# Reshaping a minibinder against a Rap1a domain protein

A phenylalanine projects from a helix of the target, a Rap1a immunity protein domain-containing protein from Alphaproteobacteria. Glycines lie to one side of its ring, and a leucine, a glutamate and a loop of charged and aromatic residues to the other.

Target sequence: MVLAVALALAAALPARAQGPGDPFQAETVAAMQALCTADQGTADGKYAVGFCYGWIEGLGQFYQELLTDKRFDFPRVICAGRELSREEVRSQFVDWARRHPADAGRPALAGIVDAMKEEYPCR

Starting binder, 65 residues with two helices: SAFDKFPPEDVKKMARELVDELVDIKNDPGLTDEEKKEEMQKAANKGLKKLYDFLLKAFEEAEEE

A model of the two together, with the target as the first chain:
């Protein structure tokens, strides 16, 4: 599961917060790609990939809670039709980032949402 | 693992706090529709920053142990 809240809201609202600054994103696509592809043969690399997994799972849990809260109608923009593993999302984000080098400086959240929308478009 | 440092309830609480803010903005009679859109984007960005900071703190605490 991938959090789409900020991008979905940005699509419905002016996109003023899509730049690299706080509070929208502290990390870029390139920075998160590096964490997600770190060498798991080392302790530092295992920690970096662990953060990548935690980021993916935390975003997914956050997004799912927003989608299920009936007090506000959050748009669904990623349509996988099933639960995705953290490893599936990691590999799809990394593959997307490699195919989109021009997006390297964008906020990582914007990138992972675009990666998941490309992989799992809604009709 | 580092995932033991961020239980689902903390993440759910942060999501519900964001919904609380969005509902307050939606119902604020003092804001125009354009102002509501801007305030909702700011609230969403703040909520996502809180989540990111929470994950970083949880991982930093795990590294220190």
């Amino acid at each position: 599961m991938v959090l789409a809240v900020a991008l979905a809201l940005a699509a419905a609202l002016p996109a003023r917060a899509q730049g690299p600054g706080d509070p929208f994103q502290a990390e870029t696509v390139a920075a998160m790609q590096a964490l997600c592809t770190a060498d798991q043969g080392t302790a530092d690399g295992k920690y970096a990939v662990g953060f990548c997994y935690g980021w993916i799972e935390g975003l997914g849990q956050f997004y799912q809670e927003l989608l299920t809260d009936k007090r506000f109608d959050f748009p669904r923009v990623i349509c996988a039709g099933r639960e995705l593993s953290r490893e599936e999302v990691r590999s799809q984000f990394v593959d997307w980032a490699r195919r989109h080098p021009a997006d390297a400086g964008r906020p990582a959240l914007a990138g992972i949402v675009d990666a998941m929308k490309e992989e799992y478009p809604c009709r | 693992s580092a995932f033991d440092k961020f239980p689902p309830e903390d993440v759910k609480k942060m999501a519900r706090e964001l919904v609380d803010e969005l509902v307050d903005i939606k119902n604020d009679p003092g804001l125009t529709d354009e102002e509501k859109k801007e305030e909702m984007q700011k609230a969403a960005n703040k909520g996502l920053k809180k989540l990111y900071d929470f994950l970083l703190k949880a991982f930093e605490e795990a590294e220190e142990e």

All structures and binding effects here are predicted by computation, and none is measured. Each step makes one replacement in the current lead, the best design so far.

## Alanine 15 to isoleucine

Ala15, in the binder's first helix, rests against the target's Phe62, Glu65 and Leu66. Does isoleucine strengthen the binder's hold?

No, predicted binding gets weaker. No reliable pose emerges, which suggests too little room for a branched side chain.

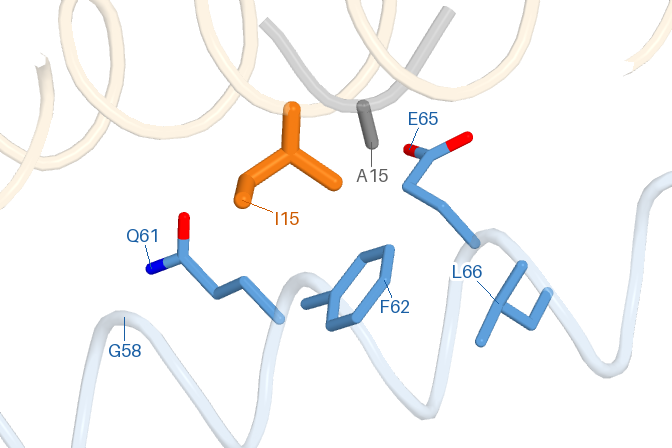
Alanine 15 (gray) to isoleucine (orange), with target residues including Phe62, Glu65 and Leu66 in blue. Here and below, any dashes link polar atoms that lie close in one sampled model; the text counts only contacts that most of the models share.

## Leucine 22 to glutamine

Farther along that helix, Leu22 meets the target's Phe72 and Phe74. Does a glutamine variant gain or lose affinity?

It loses predicted affinity and cannot be placed with confidence. A polar amide is probably a poor partner for two aromatic rings.

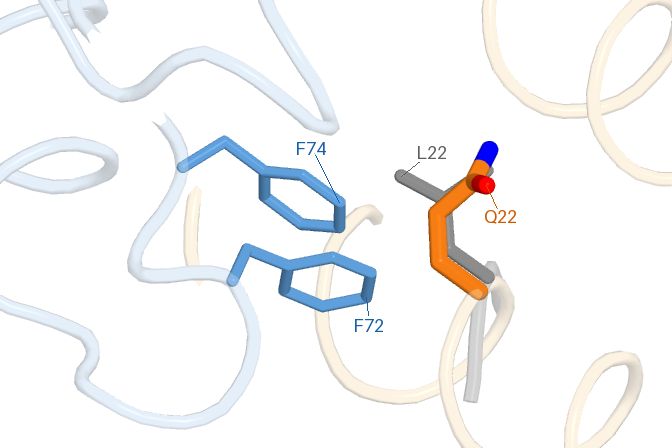
Leucine 22 to glutamine, with the target's Phe72 and Phe74.

## Alanine 44 to isoleucine

Ala44, in the binder's second helix, has no consistent contact with the target. Does isoleucine raise binding?

It does in the prediction, and this becomes the current lead. Ile44 makes no steady contact either, so the contacts leave the gain unexplained.

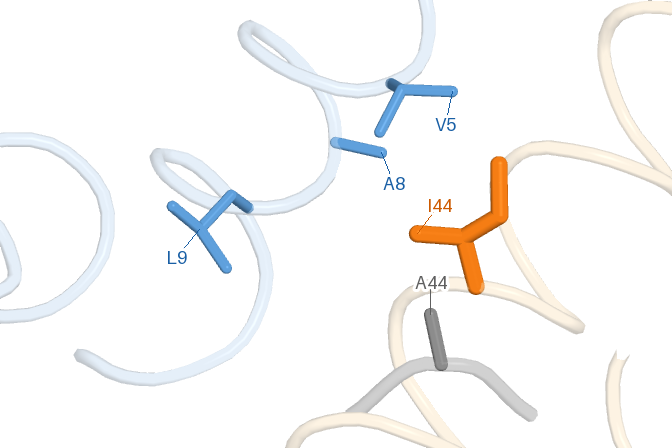
Alanine 44 to isoleucine, with the target's Val5, Ala8 and Leu9.

## Methionine 14 to arginine

The binder's Met14, in the first helix, grazes the target's Phe62. Does arginine enhance binding?

No, modelled binding is about the same, and methionine stays. Arginine also just brushes the ring, while the binder's Phe3 picks up the target's Arg86. Position 14 seems peripheral enough to tolerate a charge.

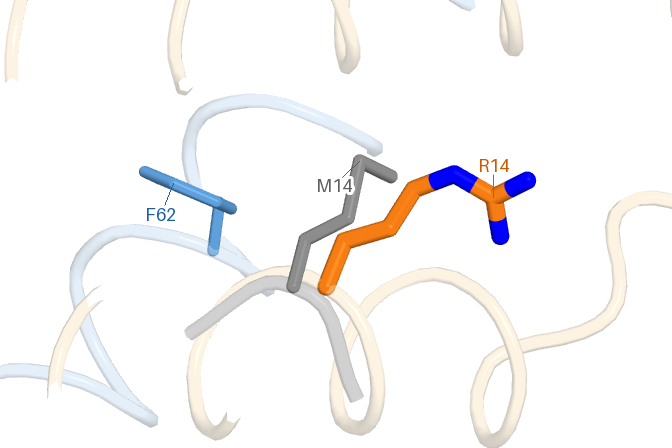
Methionine 14 to arginine, with the target's Phe62.

## Phenylalanine 3 to tryptophan

In the current lead, Phe3 sits in the opening loop without a lasting target contact. Does tryptophan strengthen the hold?

No, predicted binding stays roughly where it was, and the lead stands. Trp3 reaches the target's Gly50, Phe51 and Gly54, but ordering a loose end may cost what those contacts earn.

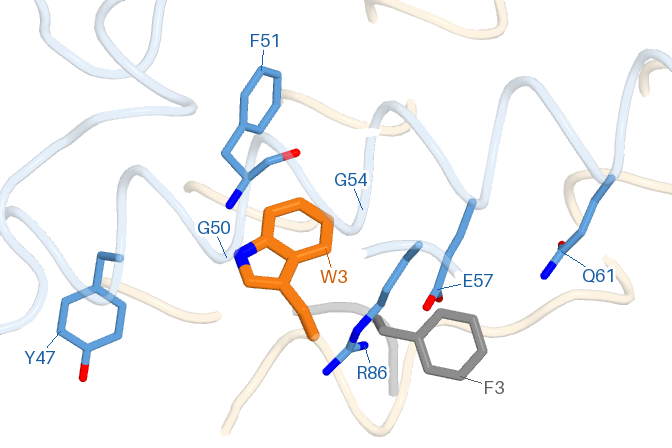
Phenylalanine 3 to tryptophan, with target residues including Gly50, Phe51 and Gly54.

## Arginine 16 to leucine

Arg16, in the binder's first helix, forms a salt bridge with the target's Glu65 and a backbone hydrogen bond with its Arg71. Does leucine gain or lose affinity?

It loses computed affinity. Leu16 touches only the target's Asp69, and the binder's Lys26 leaves the target's Phe72. Losing the charge pair is a likely cause.

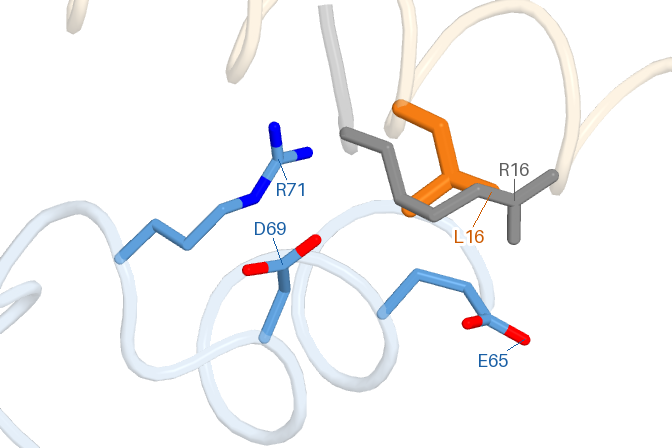
Arginine 16 to leucine, with the target's Glu65, Asp69 and Arg71.

## Glutamate 60 to glutamine

Late in the binder's second helix, Glu60 skims the target's Tyr47. Does glutamine raise binding?

It is predicted to, and the replacement is kept. Gln60 has no stable contact here, but the binder's Leu56 now meets the target's Phe24. Shedding a charge may help this acidic helix end settle against nonpolar surface.

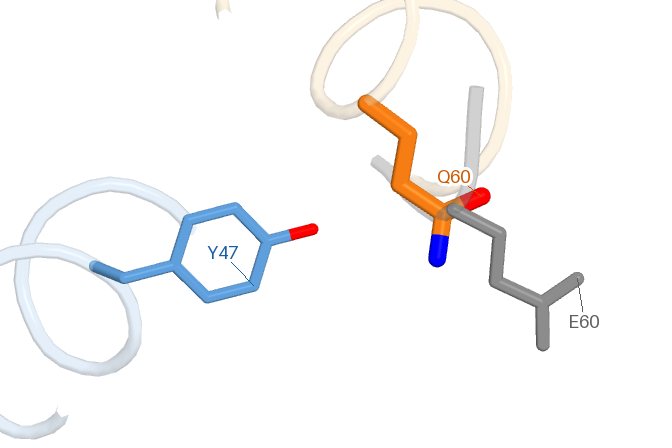
Glutamate 60 to glutamine, with the target's Tyr47.

## Leucine 51 to phenylalanine

Leu51, in the binder's second helix, nestles against the target's Leu59 and Phe62. Does phenylalanine enhance binding?

No, it sharply reduces predicted binding. The ring meets the target's Trp55, Gly58 and Phe62, the pose shifts, and the binder's Ala15 and Leu18 lose the target's Leu66. The extra bulk apparently disturbs the fit of both helices.

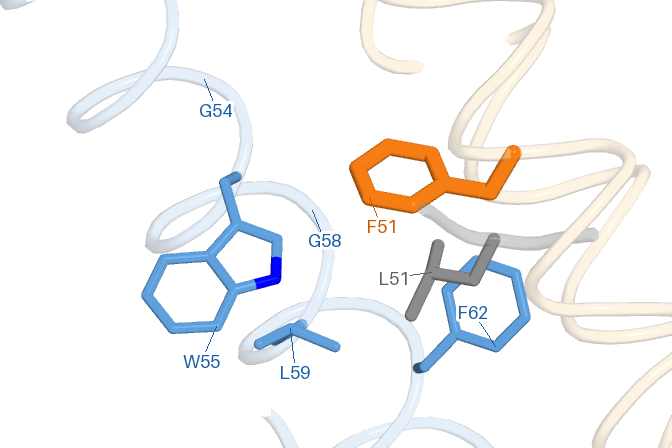
Leucine 51 to phenylalanine, with target residues including Trp55, Gly58, Leu59 and Phe62.

## Tyrosine 52 to serine

The binder's neighbouring Tyr52 hydrogen bonds to the target's backbone at Phe24 and lies against its Glu27, Phe51 and Trp55. Does serine strengthen the hold?

No, modelled binding weakens. Ser52 only brushes the target's Phe24 and Phe51, and the binder moves, rearranging its first-helix contacts. Serine retains a hydroxyl but seems to lack the ring's reach and surface.

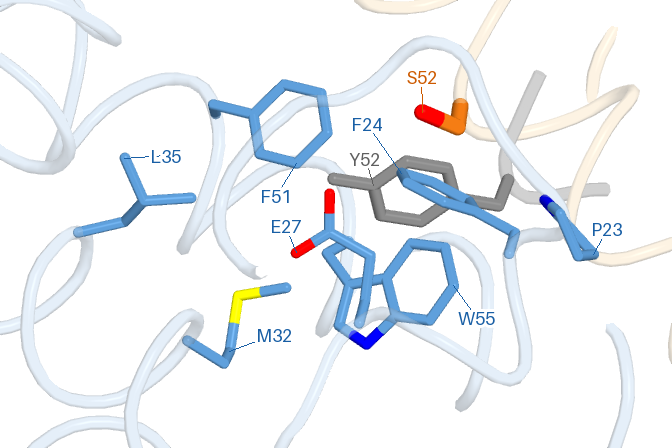
Tyrosine 52 to serine, with target residues including Phe24, Glu27, Phe51 and Trp55.

## Leucine 18 to glutamate

Leu18, in the binder's first helix, leans on the target's Phe62 and Leu66. Is affinity gained or lost with glutamate?

Predicted affinity falls. Glu18 keeps both partners, though the binder's Ala15 loses the target's Leu66. The likely penalty is stripping water from a carboxylate beside nonpolar groups.

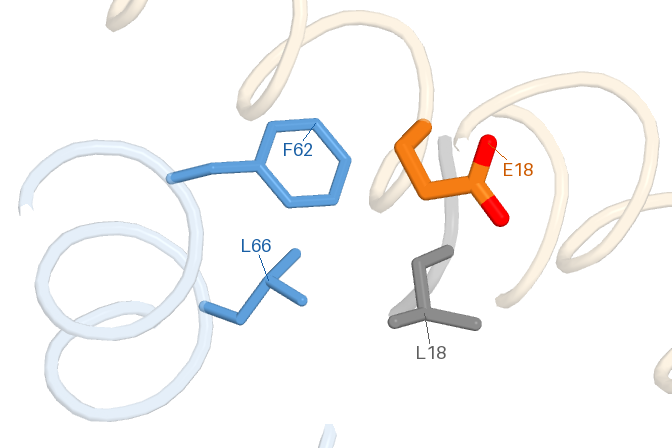
Leucine 18 to glutamate, with the target's Phe62 and Leu66.

## Alanine 15 to glutamate

The binder's Ala15 still sits among the target's Phe62, Glu65 and Leu66. Does glutamate raise binding?

It doesn't; it greatly lowers predicted binding, leaving no trustworthy pose. As with isoleucine, crowding is plausible, and repulsion from the target's Glu65 may add to it.

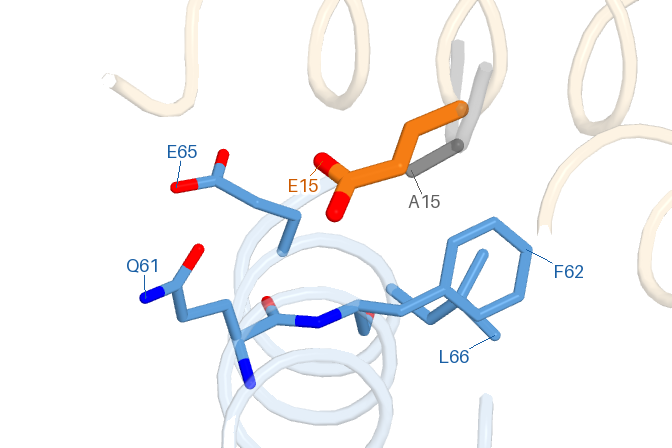
Alanine 15 to glutamate, laid onto the earlier pose, with the target's Gln61, Phe62, Glu65 and Leu66.

## Leucine 55 to lysine

Leu55, in the binder's second helix, covers the target's Trp55 and Gly58. Does lysine enhance binding?

No, computed binding drops steeply, and the binder's placement becomes uncertain. This patch probably offers nothing to compensate a buried positive charge.

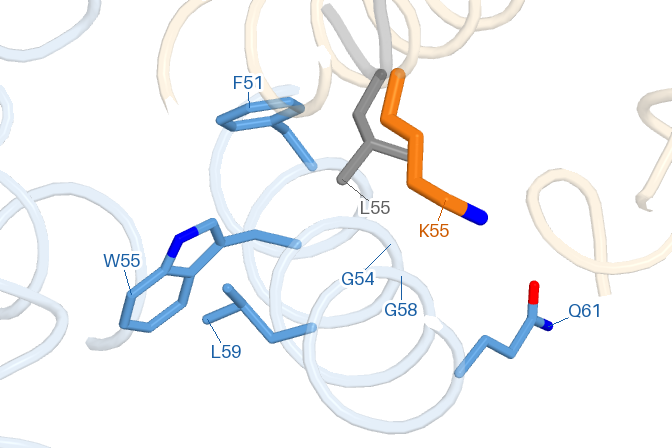
Leucine 55 to lysine, laid onto the earlier pose, with target residues including Trp55 and Gly58.

## Valine 19 to isoleucine

Val19, in the binder's first helix, touches Asp69 and Arg71 in the target's loop. Does isoleucine strengthen the hold?

Yes, it strengthens predicted binding and is carried forward. Ile19 keeps both contacts and adds the target's Leu66 and Phe72, while the binder's Ile44 now reaches the target's Phe74. One extra carbon appears to fill spare space.

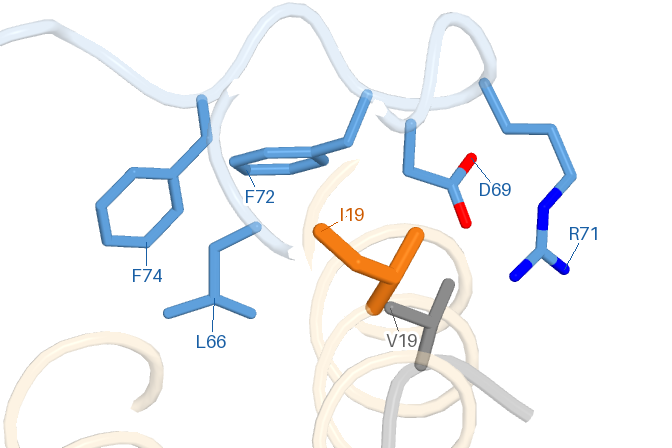
Valine 19 to isoleucine, with the target's Leu66, Asp69, Arg71, Phe72 and Phe74.

## Proline 8 to threonine

Early in the binder's first helix, Pro8 makes glancing contact with the target's Gln61. Does a threonine variant gain or lose affinity?

It gains modelled affinity and becomes the current lead. Thr8 rests on Gln61 and hydrogen bonds to it, and the binder's Phe6 gains the target's Gly54. A hydrogen bond donor, which proline lacks, likely suits this polar edge.

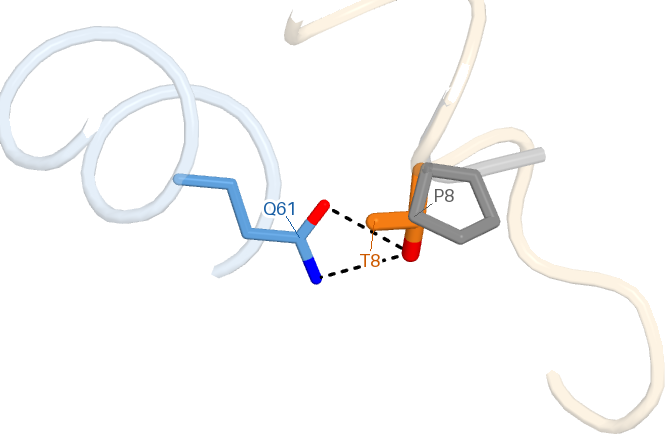
Proline 8 to threonine, with the target's Gln61.

## Lysine 12 to alanine

One turn along, the binder's Lys12 lies against the target's Glu65. Does alanine raise binding?

It doesn't; predicted binding falls. Ala12 still touches Glu65, but the binder's Arg16 loses its salt bridge there, and its Phe6 leaves the target's Gly54. The long, positive lysine may help organize the surrounding contacts.

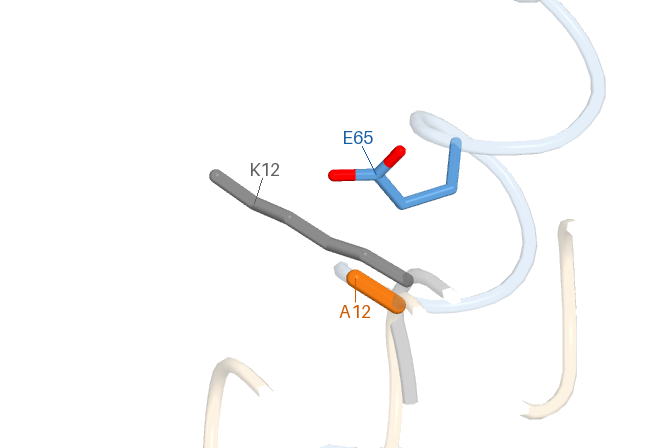
Lysine 12 to alanine, with the target's Glu65.

## Phenylalanine 59 to methionine

Phe59, in the binder's second helix, sits among the target's Phe24, Phe51, Gly54 and Trp55. Does methionine enhance binding?

No, it reduces computed binding. In a shifted pose, Met59 meets the target's Tyr47, Gly50 and Phe51, with a backbone hydrogen bond to Tyr47. The binder's Tyr52 loses its bond to the target's Ala26. A flat ring probably seats better in this aromatic cluster than a flexible chain.

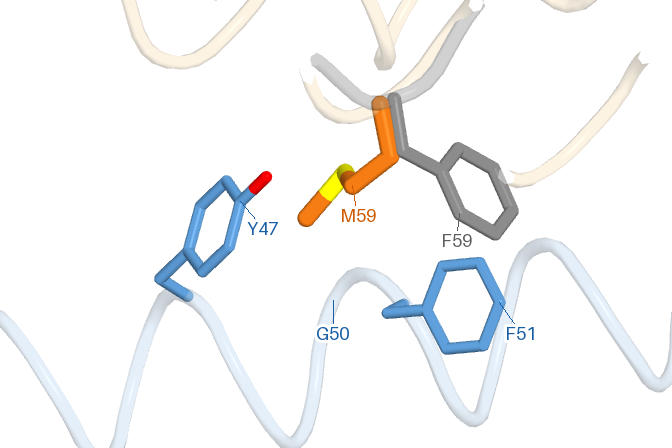
Phenylalanine 59 to methionine, the old binder laid onto the new pose, with the target's Tyr47, Gly50 and Phe51.

## Tyrosine 52 to lysine

The binder's Tyr52 now hydrogen bonds to the target's backbone at Ala26 and Glu27 and touches its Trp55. Does lysine strengthen the hold?

No, binding is expected to weaken. Lys52 keeps Trp55 and forms a salt bridge with Glu27, but the binder's Phe59 and Glu63 lose the target's Phe24. Together with serine, this suggests that the site favors a ring able to bond to the backbone.

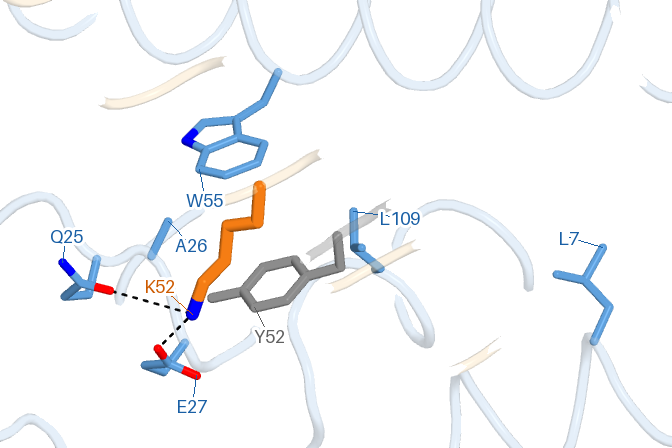
Tyrosine 52 to lysine, with target residues including Ala26, Glu27 and Trp55.

## Lysine 12 to serine

The binder's Lys12 remains against the target's Glu65. Does serine gain or lose affinity?

It loses a great deal of predicted affinity. Ser12 hydrogen bonds to the target's Gln61 and Glu65, but the binder's Thr8 loses its bond to Gln61, and its Met14 and Arg16 lose packing against the target's Phe62 and Glu65, respectively. Like alanine, serine lacks lysine's length and charge, and it may also compete with Thr8.

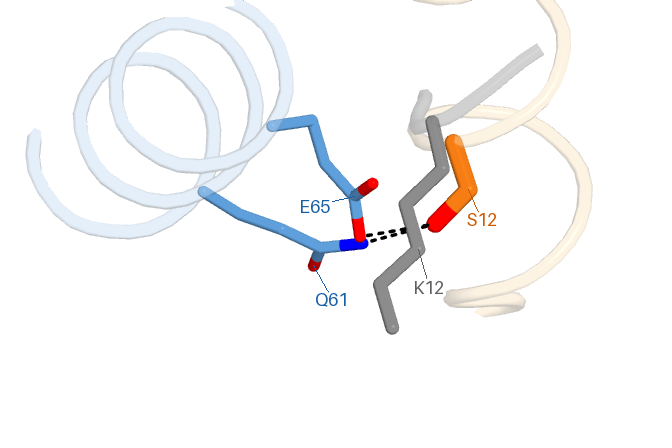
Lysine 12 to serine, with the target's Gln61 and Glu65.

## What this target wants from a binder

The best design overall combines alanine 44 to isoleucine, glutamate 60 to glutamine, valine 19 to isoleucine and proline 8 to threonine. It is predicted to bind far better than the start, with a confidently modelled interface.

Final sequence: SAFDKFPTEDVKKMARELIDELVDIKNDPGLTDEEKKEEMQKAINKGLKKLYDFLLKAFQEAEEE

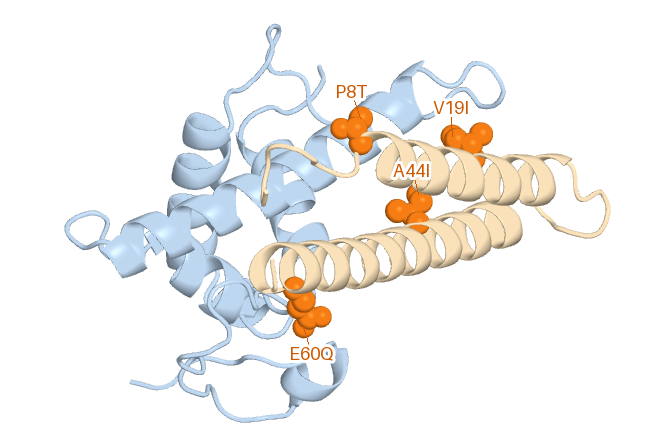
The final complex, with the target pale blue, the binder pale orange and the side chains that differ from the start as orange spheres.

The predictions favor a closely fitted nonpolar core. Around the target's Phe62, that means a small alanine at binder position 15 and leucines at 18 and 51. The target's Phe72 and Phe74 suit the binder's Ile19, Leu22 and Ile44. Around the target's Trp55, the favored binder residues are a nonpolar Leu55, an aromatic Phe59 and a Tyr52 that reaches the backbone.

At the rim, the predictions favor long, positive side chains at binder positions 12 and 16 beside the target's Glu65, threonine at 8 to bond with its Gln61, and neutral glutamine over glutamate at 60. Binder positions 3 and 14 tolerate the replacements tried without benefit.

The predictions argue against extra bulk at binder positions 15 and 51, polar or charged groups at 18, 22 and 55, removing the rings at 52 and 59, and shortening Lys12. A new hydrogen bond or salt bridge is best judged together with the contacts it displaces.